Researcher: The target is a bacterial DUF4160 domain-containing protein: MAKVLREQGFRAVVYPNDHRPAHVHVIEAESEAVFDLHCPGGPPALRENYGFSRQDLRKIETILSRQITDICERWRAIHGAA

The starting antibody Fv, numbered sequentially along each chain, is: VH: EVQLQQSGAELVRAGSSVKMSCKASGYTSANIYINWVKQRPGQGLEWIGYIRPATGRAKYNEKFKGKTTLTVDKSSSTAYMQLRSLTSEDSAVYFCARFDMSRKRLEFDYWGQGTTLTVSS VL: DIQMTQTTSSLSASLGDRVTISCRASQDVMKQVNWYQQKPDGTVKLLIYYSSKLQSGVPSRFSGSGSGTDYSLTISNLEQEDIATYFCQQSMYLPFTFGGGTKLEIK

Predicted structure:
């Protein structure tokens, strides 16, 4: 697994075995969410949520949006051109 | 066969505390979460919170944070809910129910039978 | 919080009927809607999860559908044992929230 972001008690990771569409897993101790990245420019969109509140998800979306270009480059580096 | 067995009915005075239990038997894993749900007579259901017995970590509906404490005894596979500073608004049936996070779905696939709490003045 | 609304609080139908119970979410819950049955004795069981998936052991006369904000539970060929209150629930966002329930009676 490749960590692409660590901020405010959670981490965003890309797994080597993940497939299209481009997405990222956001993880903290008891919770996980999956965001479709919509590369190259976003906007990131929530796909799955396990235990985050709406407030937490809004924070996560904001953080992912700020760094979407870098996250999409990391996705491409792991999974190739797509 | 999964079963959730809840403790018996309680009659308590306003201002006191009560602690009720939910014992799980049958299939279990580290990814099981025990949820608590309140139902006042003739009314709908309110989610109180859940606890993961494997870690003892809980999440609460903000509405219930000052009212409730969720705990577990890992050795007996028993979850507990304590309600404090009881008022008549706490009179209800309280259910425990579980989901299995390993399926990445949070439906409550098994429910306890409910514990009736009556708070008297 | 996501509000789940079941506008019909009670409903009467005859044996053999097809009934549909509606549930509306205050925002998109991405099919993470579950349906529960509460029998008159108070016992609760899961019927449908993820909008349309039938729980193991539940009769096939129960079905669910919906997406976005609009969801429904359908009972075909209504039987006496279907007398119960039916609740929808969203599990997309914390806190989990339930509809107000629809009580089904056989006339």
């Amino acid at each position: 697994m490749a960590k692409v972001l660590r901020e405010q008690g959670f981490r965003a990771v890309v797994y080597p075995n993940d497939h299209r569409p481009a997405h990222v897993h956001v993880i903290e101790a008891e919770s996980e969410a999956v965001f479709d990245l919509h590369c190259p420019g976003g906007p990131p969109a929530l796909r799955e949520n396990y235990g985050f509140s709406r407030q937490d998800l809004r924070k996560i979306e904001t953080i992912l949006s700020r760094q979407i270009t870098d996250i999409c480059e990391r996705w491409r580096a792991i999974h190739g051109a797509a | 066969e999964v079963q959730l067995q809840q403790s018996g009915a309680e009659l308590v005075r306003a201002g006191s505390s009560v602690k009720m239990s939910c014992k799980a038997s049958g299939y279990t894993s580290a990814n099981i979460y025990i949820n608590w749900v309140k139902q006042r007579p003739g009314q709908g259901l309110e989610w109180i919170g859940y606890i993961r017995p494997a870690t003892g970590r809980a999440k609460y509906n903000e509405k219930f944070k000052g009212k409730t404490t969720l705990t577990v005894d890992k050795s007996s596979s028993t979850a507990y809910m304590q309600l404090r500073s009881l008022t008549s608004e706490d009179s209800a049936v309280y259910f425990c129910a579980r989901f299995d996070m390993s399926r990445k779905r949070l439906e409550f696939d098994y429910w306890g039978q409910g514990t009736t709490l009556t708070v008297s003045s | 919080d996501i509000q789940m609304t079941q506008t019909t609080s009670s409903l009467s139908a005859s044996l053999g009927d097809r009934v549909t119970i509606s549930c509306r979410a205050s925002q998109d819950v991405m099919k993470q809607v579950n349906w529960y049955q509460q029998k008159p004795d108070g016992t609760v069981k899961l019927l449908i999860y993820y909008s349309s998936k039938l729980q193991s052991g539940v009769p096939s006369r129960f079905s669910g559908s919906g997406s976005g904000t609009d969801y429904s539970l359908t009972i075909s060929n209504l039987e006496q044992e279907d007398i119960a209150t039916y609740f929808c629930q969203q599990s997309m966002y914390l806190p989990f929230t339930f509809g107000g329930g629809t009580k089904l009676e056989i006339k």

Modeller: All structures and outcomes here are predicted, not measured.

Researcher: Heavy Y33 hydrogen-bonds to target E30. Which way does binding move with heavy Y33R?

Modeller: Predicted binding stays about level, so tyrosine remains. Arginine forms a salt bridge with target E30 and hydrogen-bonds to its backbone, but light M30 loses contact with target R47, perhaps offsetting that gain.

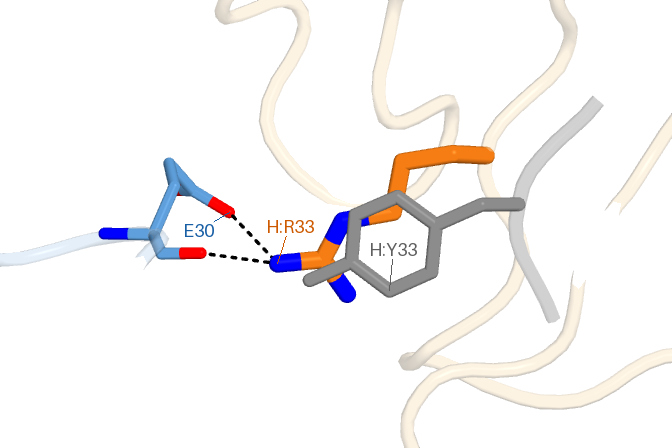
Heavy Y33R near target E30, with the old side chain gray, the new one orange and the target blue. The close-ups each come from a single predicted structure, whose polar contacts are dashed; the text follows the consensus of the predictions, so the two can differ.

Researcher: What does heavy Y33V, replacing that same hydrogen-bonding tyrosine, mean for target engagement?

Modeller: Engagement is predicted to weaken, so valine is dropped. No reliable pose emerges, though a short, nonpolar side chain may be unable to reach target E30.

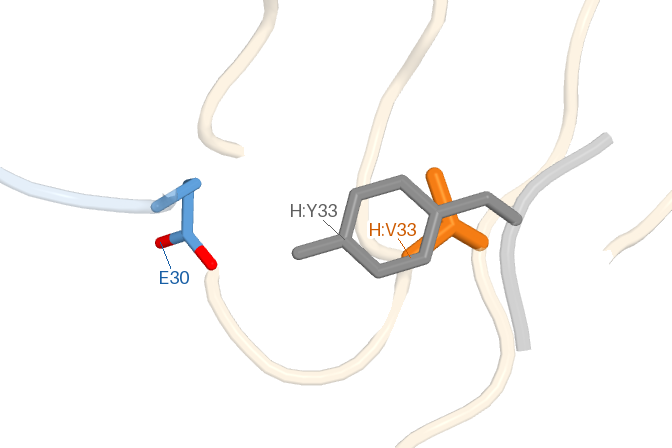
Heavy Y33V beside target E30.

Researcher: Light M30 rests against target R47. Does light M30R bind more tightly or more loosely?

Modeller: Neither; modelled binding is similar, and methionine stays. Arginine hydrogen-bonds to the backbone of target L46 and R47, apparently an even trade for the packing.

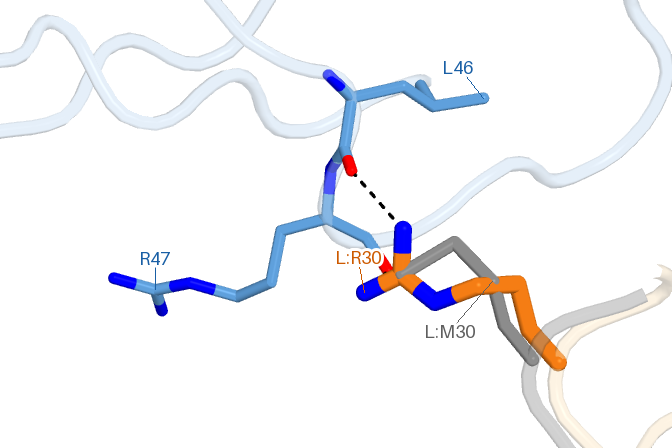
Light M30R with target L46 and R47.

Researcher: Heavy T55 hydrogen-bonds to target E30, and heavy L106 lies against target Y50. Does heavy T55V/L106V alter the hold?

Modeller: The predicted hold is reduced, so neither is kept. The pose is uncertain. Losing threonine's hydroxyl or shortening leucine could each be responsible.

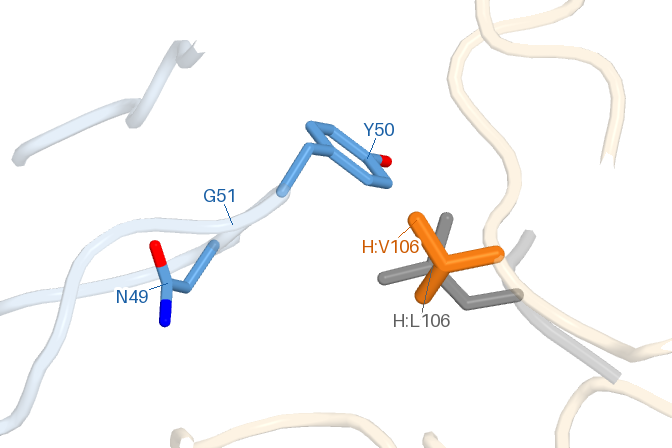
Heavy L106V with target N49, Y50 and G51.

Researcher: Light L94, in CDR-L3, contacts target G51 and S53. In which direction does light L94M shift binding?

Modeller: No clear shift is predicted, so it is not adopted. Methionine also touches target F52, but that extra packing seems to add little.

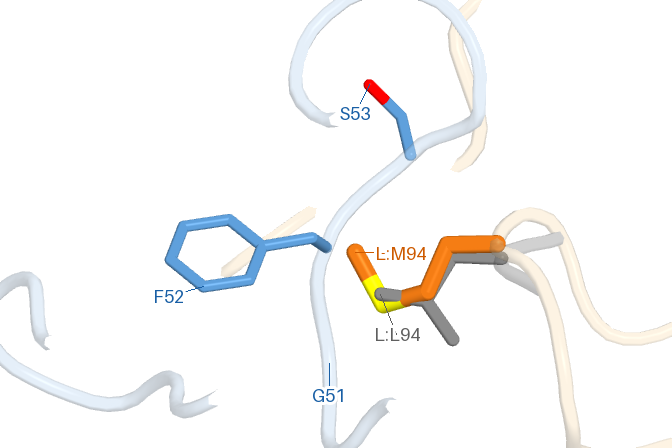
Light L94M with target G51, F52 and S53.

Researcher: How does engagement respond if light L94V replaces that leucine instead?

Modeller: Stronger engagement is predicted, making this the best design so far. Valine packs against target G51 and gains a backbone-to-backbone hydrogen bond with target F52, although heavy K59 loses its salt bridge to target E28. The smaller, beta-branched side chain may let the two backbones pair.

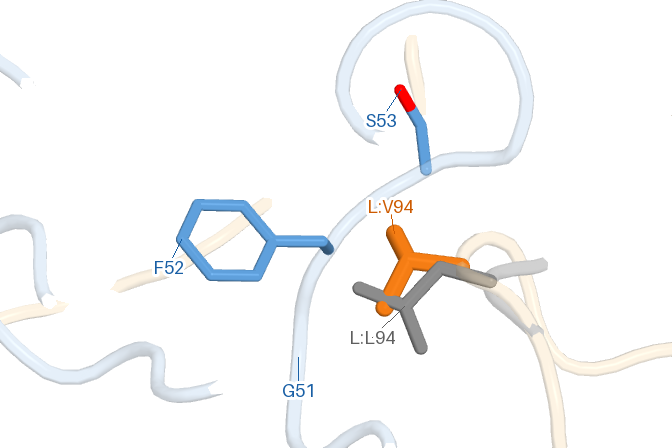
Light L94V with target G51, F52 and S53.

Researcher: Light Q27, in CDR-L1, hydrogen-bonds to target R54 and leans against it. Is light Q27S tighter or looser?

Modeller: Tighter, by prediction, and it is carried forward. Serine keeps the hydrogen bond without the packing, while heavy K59 now packs against target G51. A shorter side chain may give up less freedom in making the bond.

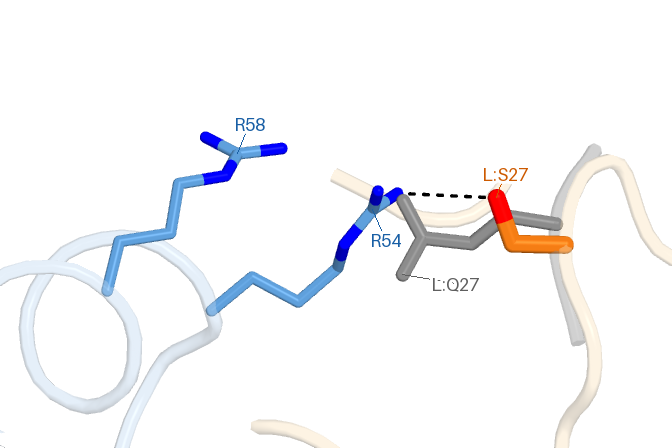
Light Q27S with target R54 and R58.

Researcher: Heavy L106, in CDR-H3, meets target Y50. Does heavy L106I affect the hold?

Modeller: The computed hold is essentially unaffected, so leucine stays. Isoleucine also contacts target Y50, probably offering an equivalent hydrophobic surface.

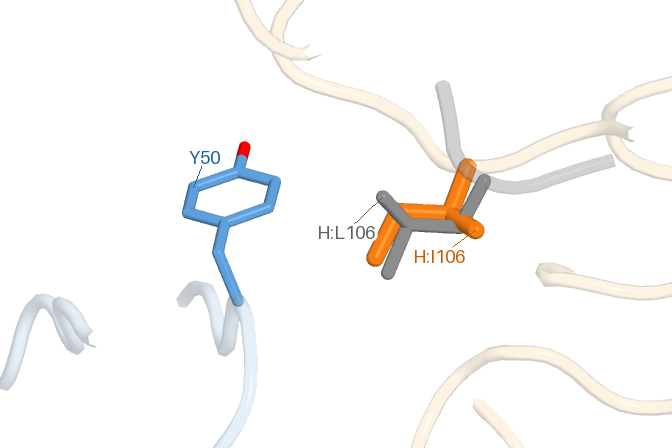
Heavy L106I beside target Y50.

Researcher: Neither heavy F99 nor light Q32 touches the target consistently. Where does heavy F99H/light Q32R take binding?

Modeller: Upward in the predictions, so both join the best design so far. Light R32 forms a salt bridge with target E48 and hydrogen-bonds to the backbone of target R47, while heavy H99 makes no lasting contact. Charge pairing could help, but with both changed together, neither mutation can take the credit.

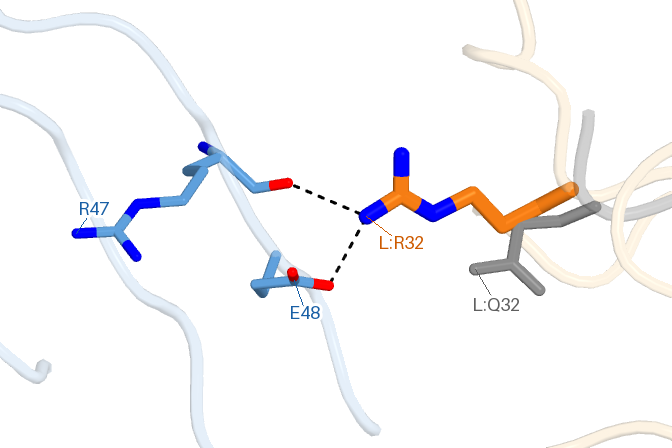
Light Q32R with target R47 and E48.

Researcher: Heavy Y33 now only grazes target E30. What follows for engagement from heavy Y33W?

Modeller: Little change is expected, and tyrosine is retained. Tryptophan likewise just brushes target E30, while heavy R57 gains a salt bridge to that glutamate. With arginine and tryptophan tolerated but valine worse, size may matter more here than any particular bond.

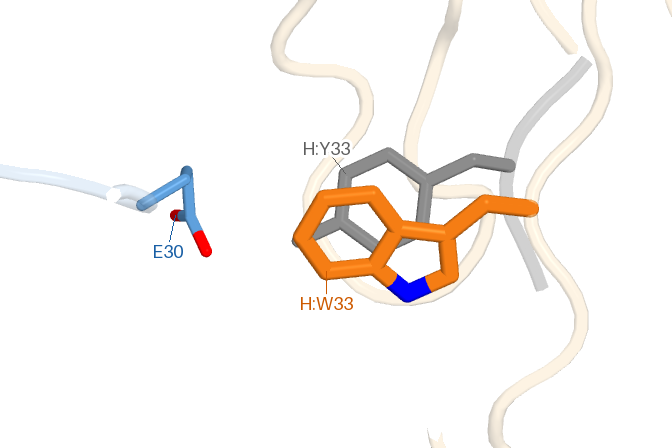
Heavy Y33W beside target E30.

Researcher: Heavy Y50 lightly touches target G51, and heavy R57 lies against target E30. Does heavy Y50R/R57Q bind more tightly or more loosely?

Modeller: It is predicted to bind more loosely and is discarded. Heavy R50 only skims target E30, Y50 and G51, and heavy Q57 still meets target E30. Heavy T55 and K59 lose their packing against target E30 and G51, respectively. Either mutation might unsettle CDR-H2.

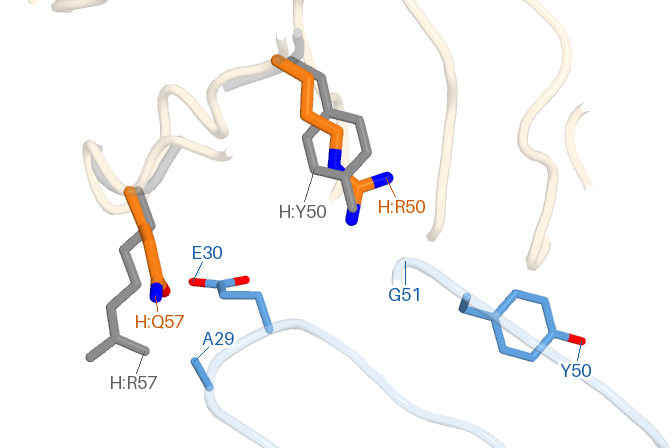
Heavy Y50R/R57Q with target A29, E30, Y50 and G51.

Researcher: Light R32 pairs with target E48 and bonds to the backbone of target R47. Does light R32N change the hold?

Modeller: The modelled hold is much the same, so arginine stays. Asparagine makes no consistent contact, while light M30 regains its packing against target R47. That may compensate, or the earlier gain may owe more to heavy F99H or to removing light Q32. The salt bridge appears dispensable.

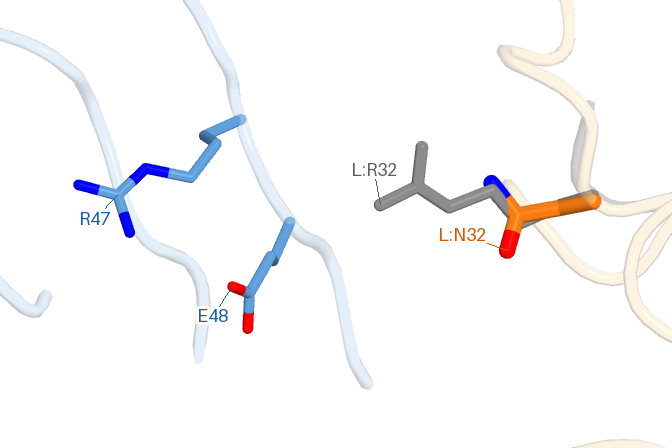
Light R32N with target R47 and E48.

Researcher: Heavy Y50 grazes target G51, while light V94 packs against that glycine and pairs backbones with target F52. Which way does heavy Y50L/light V94P move binding?

Modeller: Sharply downward in the predictions, so both are rejected. Light P94 still touches target G51, but the backbone bond disappears, plausibly because proline has no amide hydrogen to donate. Heavy L50 makes no steady contact, and heavy T55 and K59 again lose packing. New contacts from heavy R57 to target E30 and light M92 to target N49 do not compensate. Either mutation could contribute.

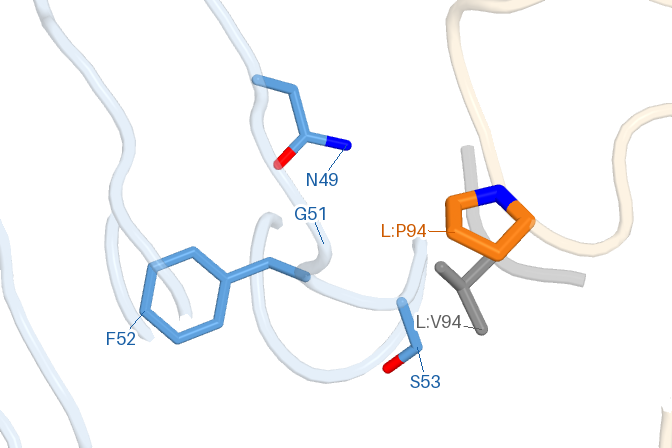
Light V94P with target N49, G51, F52 and S53.

Researcher: Heavy Y33 brushes target E30, and light Y93 nestles against target L46, R54 and L57. What does heavy Y33V/light Y93E do to engagement?

Modeller: Far weaker engagement is predicted, and neither is kept. Light E93 packs and forms a salt bridge with target R54 but leaves both target leucines. Light I2 loses target R54, and heavy V33 has no stable contact. Heavy R57 gains a salt bridge to target E30, and light V94 reaches target S53. Lost hydrophobic packing probably outweighs these gains, though heavy Y33V was also unfavorable alone.

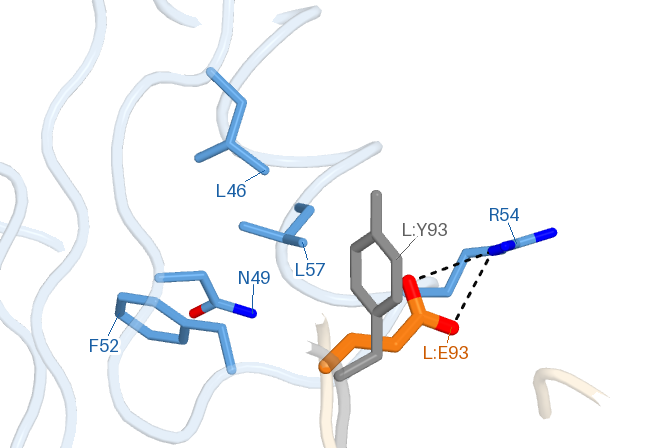
Light Y93E with target L46, N49, F52, R54 and L57.

Researcher: Light R32 bonds to target R47 and E48, while light Y93 covers target L46, R54 and L57. Is light R32E/Y93W tighter or looser?

Modeller: Much looser, as modelled, so the best design so far stands. Light E32 loses both bonds and may be repelled by target E48. Light W93 keeps tyrosine's partners, but its bulk might displace light I2, which loses target R54. At target E30, heavy Y33 regains a hydrogen bond and heavy T55 loses packing. The two mutations' effects cannot be separated.

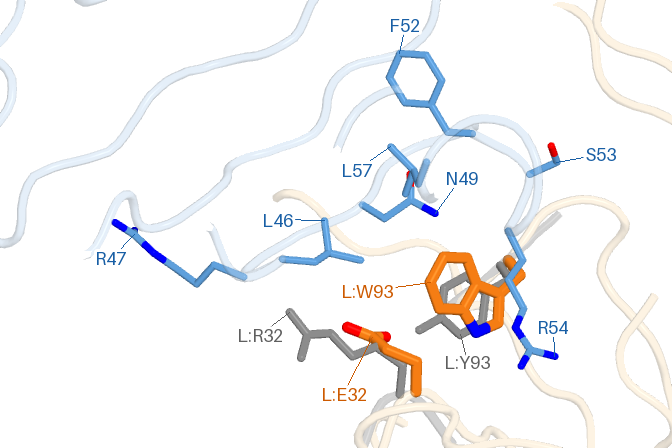
Light R32E/Y93W with target L46, R47, R54, L57 and nearby residues.

Researcher: Which design is best overall?

Modeller: Heavy F99H with light Q27S/Q32R/L94V, predicted to bind far better than the start and modelled with a confident interface: VH: EVQLQQSGAELVRAGSSVKMSCKASGYTSANIYINWVKQRPGQGLEWIGYIRPATGRAKYNEKFKGKTTLTVDKSSSTAYMQLRSLTSEDSAVYFCARHDMSRKRLEFDYWGQGTTLTVSS VL: DIQMTQTTSSLSASLGDRVTISCRASSDVMKRVNWYQQKPDGTVKLLIYYSSKLQSGVPSRFSGSGSGTDYSLTISNLEQEDIATYFCQQSMYVPFTFGGGTKLEIK

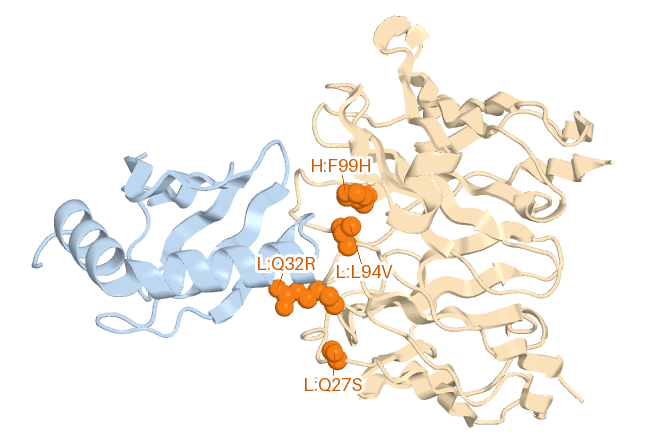
The final complex, with the target pale blue, the binder pale orange, and heavy F99H and light Q27S/Q32R/L94V as orange spheres.

Researcher: What does this target want from a binder?

Modeller: The predictions favor polar and basic partners for its acidic residues: heavy R52, T55 and R57 around target E30, and heavy K104 at target E32. Heavy K59 hydrogen-bonds to target S31 and G51. Target Y50 takes packing from heavy M101, K104 and L106, with isoleucine serving equally at the last.

On the light chain, they favor valine at 94, pairing backbones with target F52, and a small, polar serine at 27 facing target R54. Light M92 and Y93 cover target L46, with the tyrosine extending to target R54 and L57. Light position 32 accepts arginine or asparagine.

They disfavor valine at heavy 33, where larger side chains fare better. Glutamate at light 32 or 93, tryptophan at light 93, proline at light 94, heavy T55V/L106V and the replacements tried at heavy 50 and 57 also warrant caution, although that evidence comes only from double mutants. An added salt bridge does not by itself ensure better predicted binding.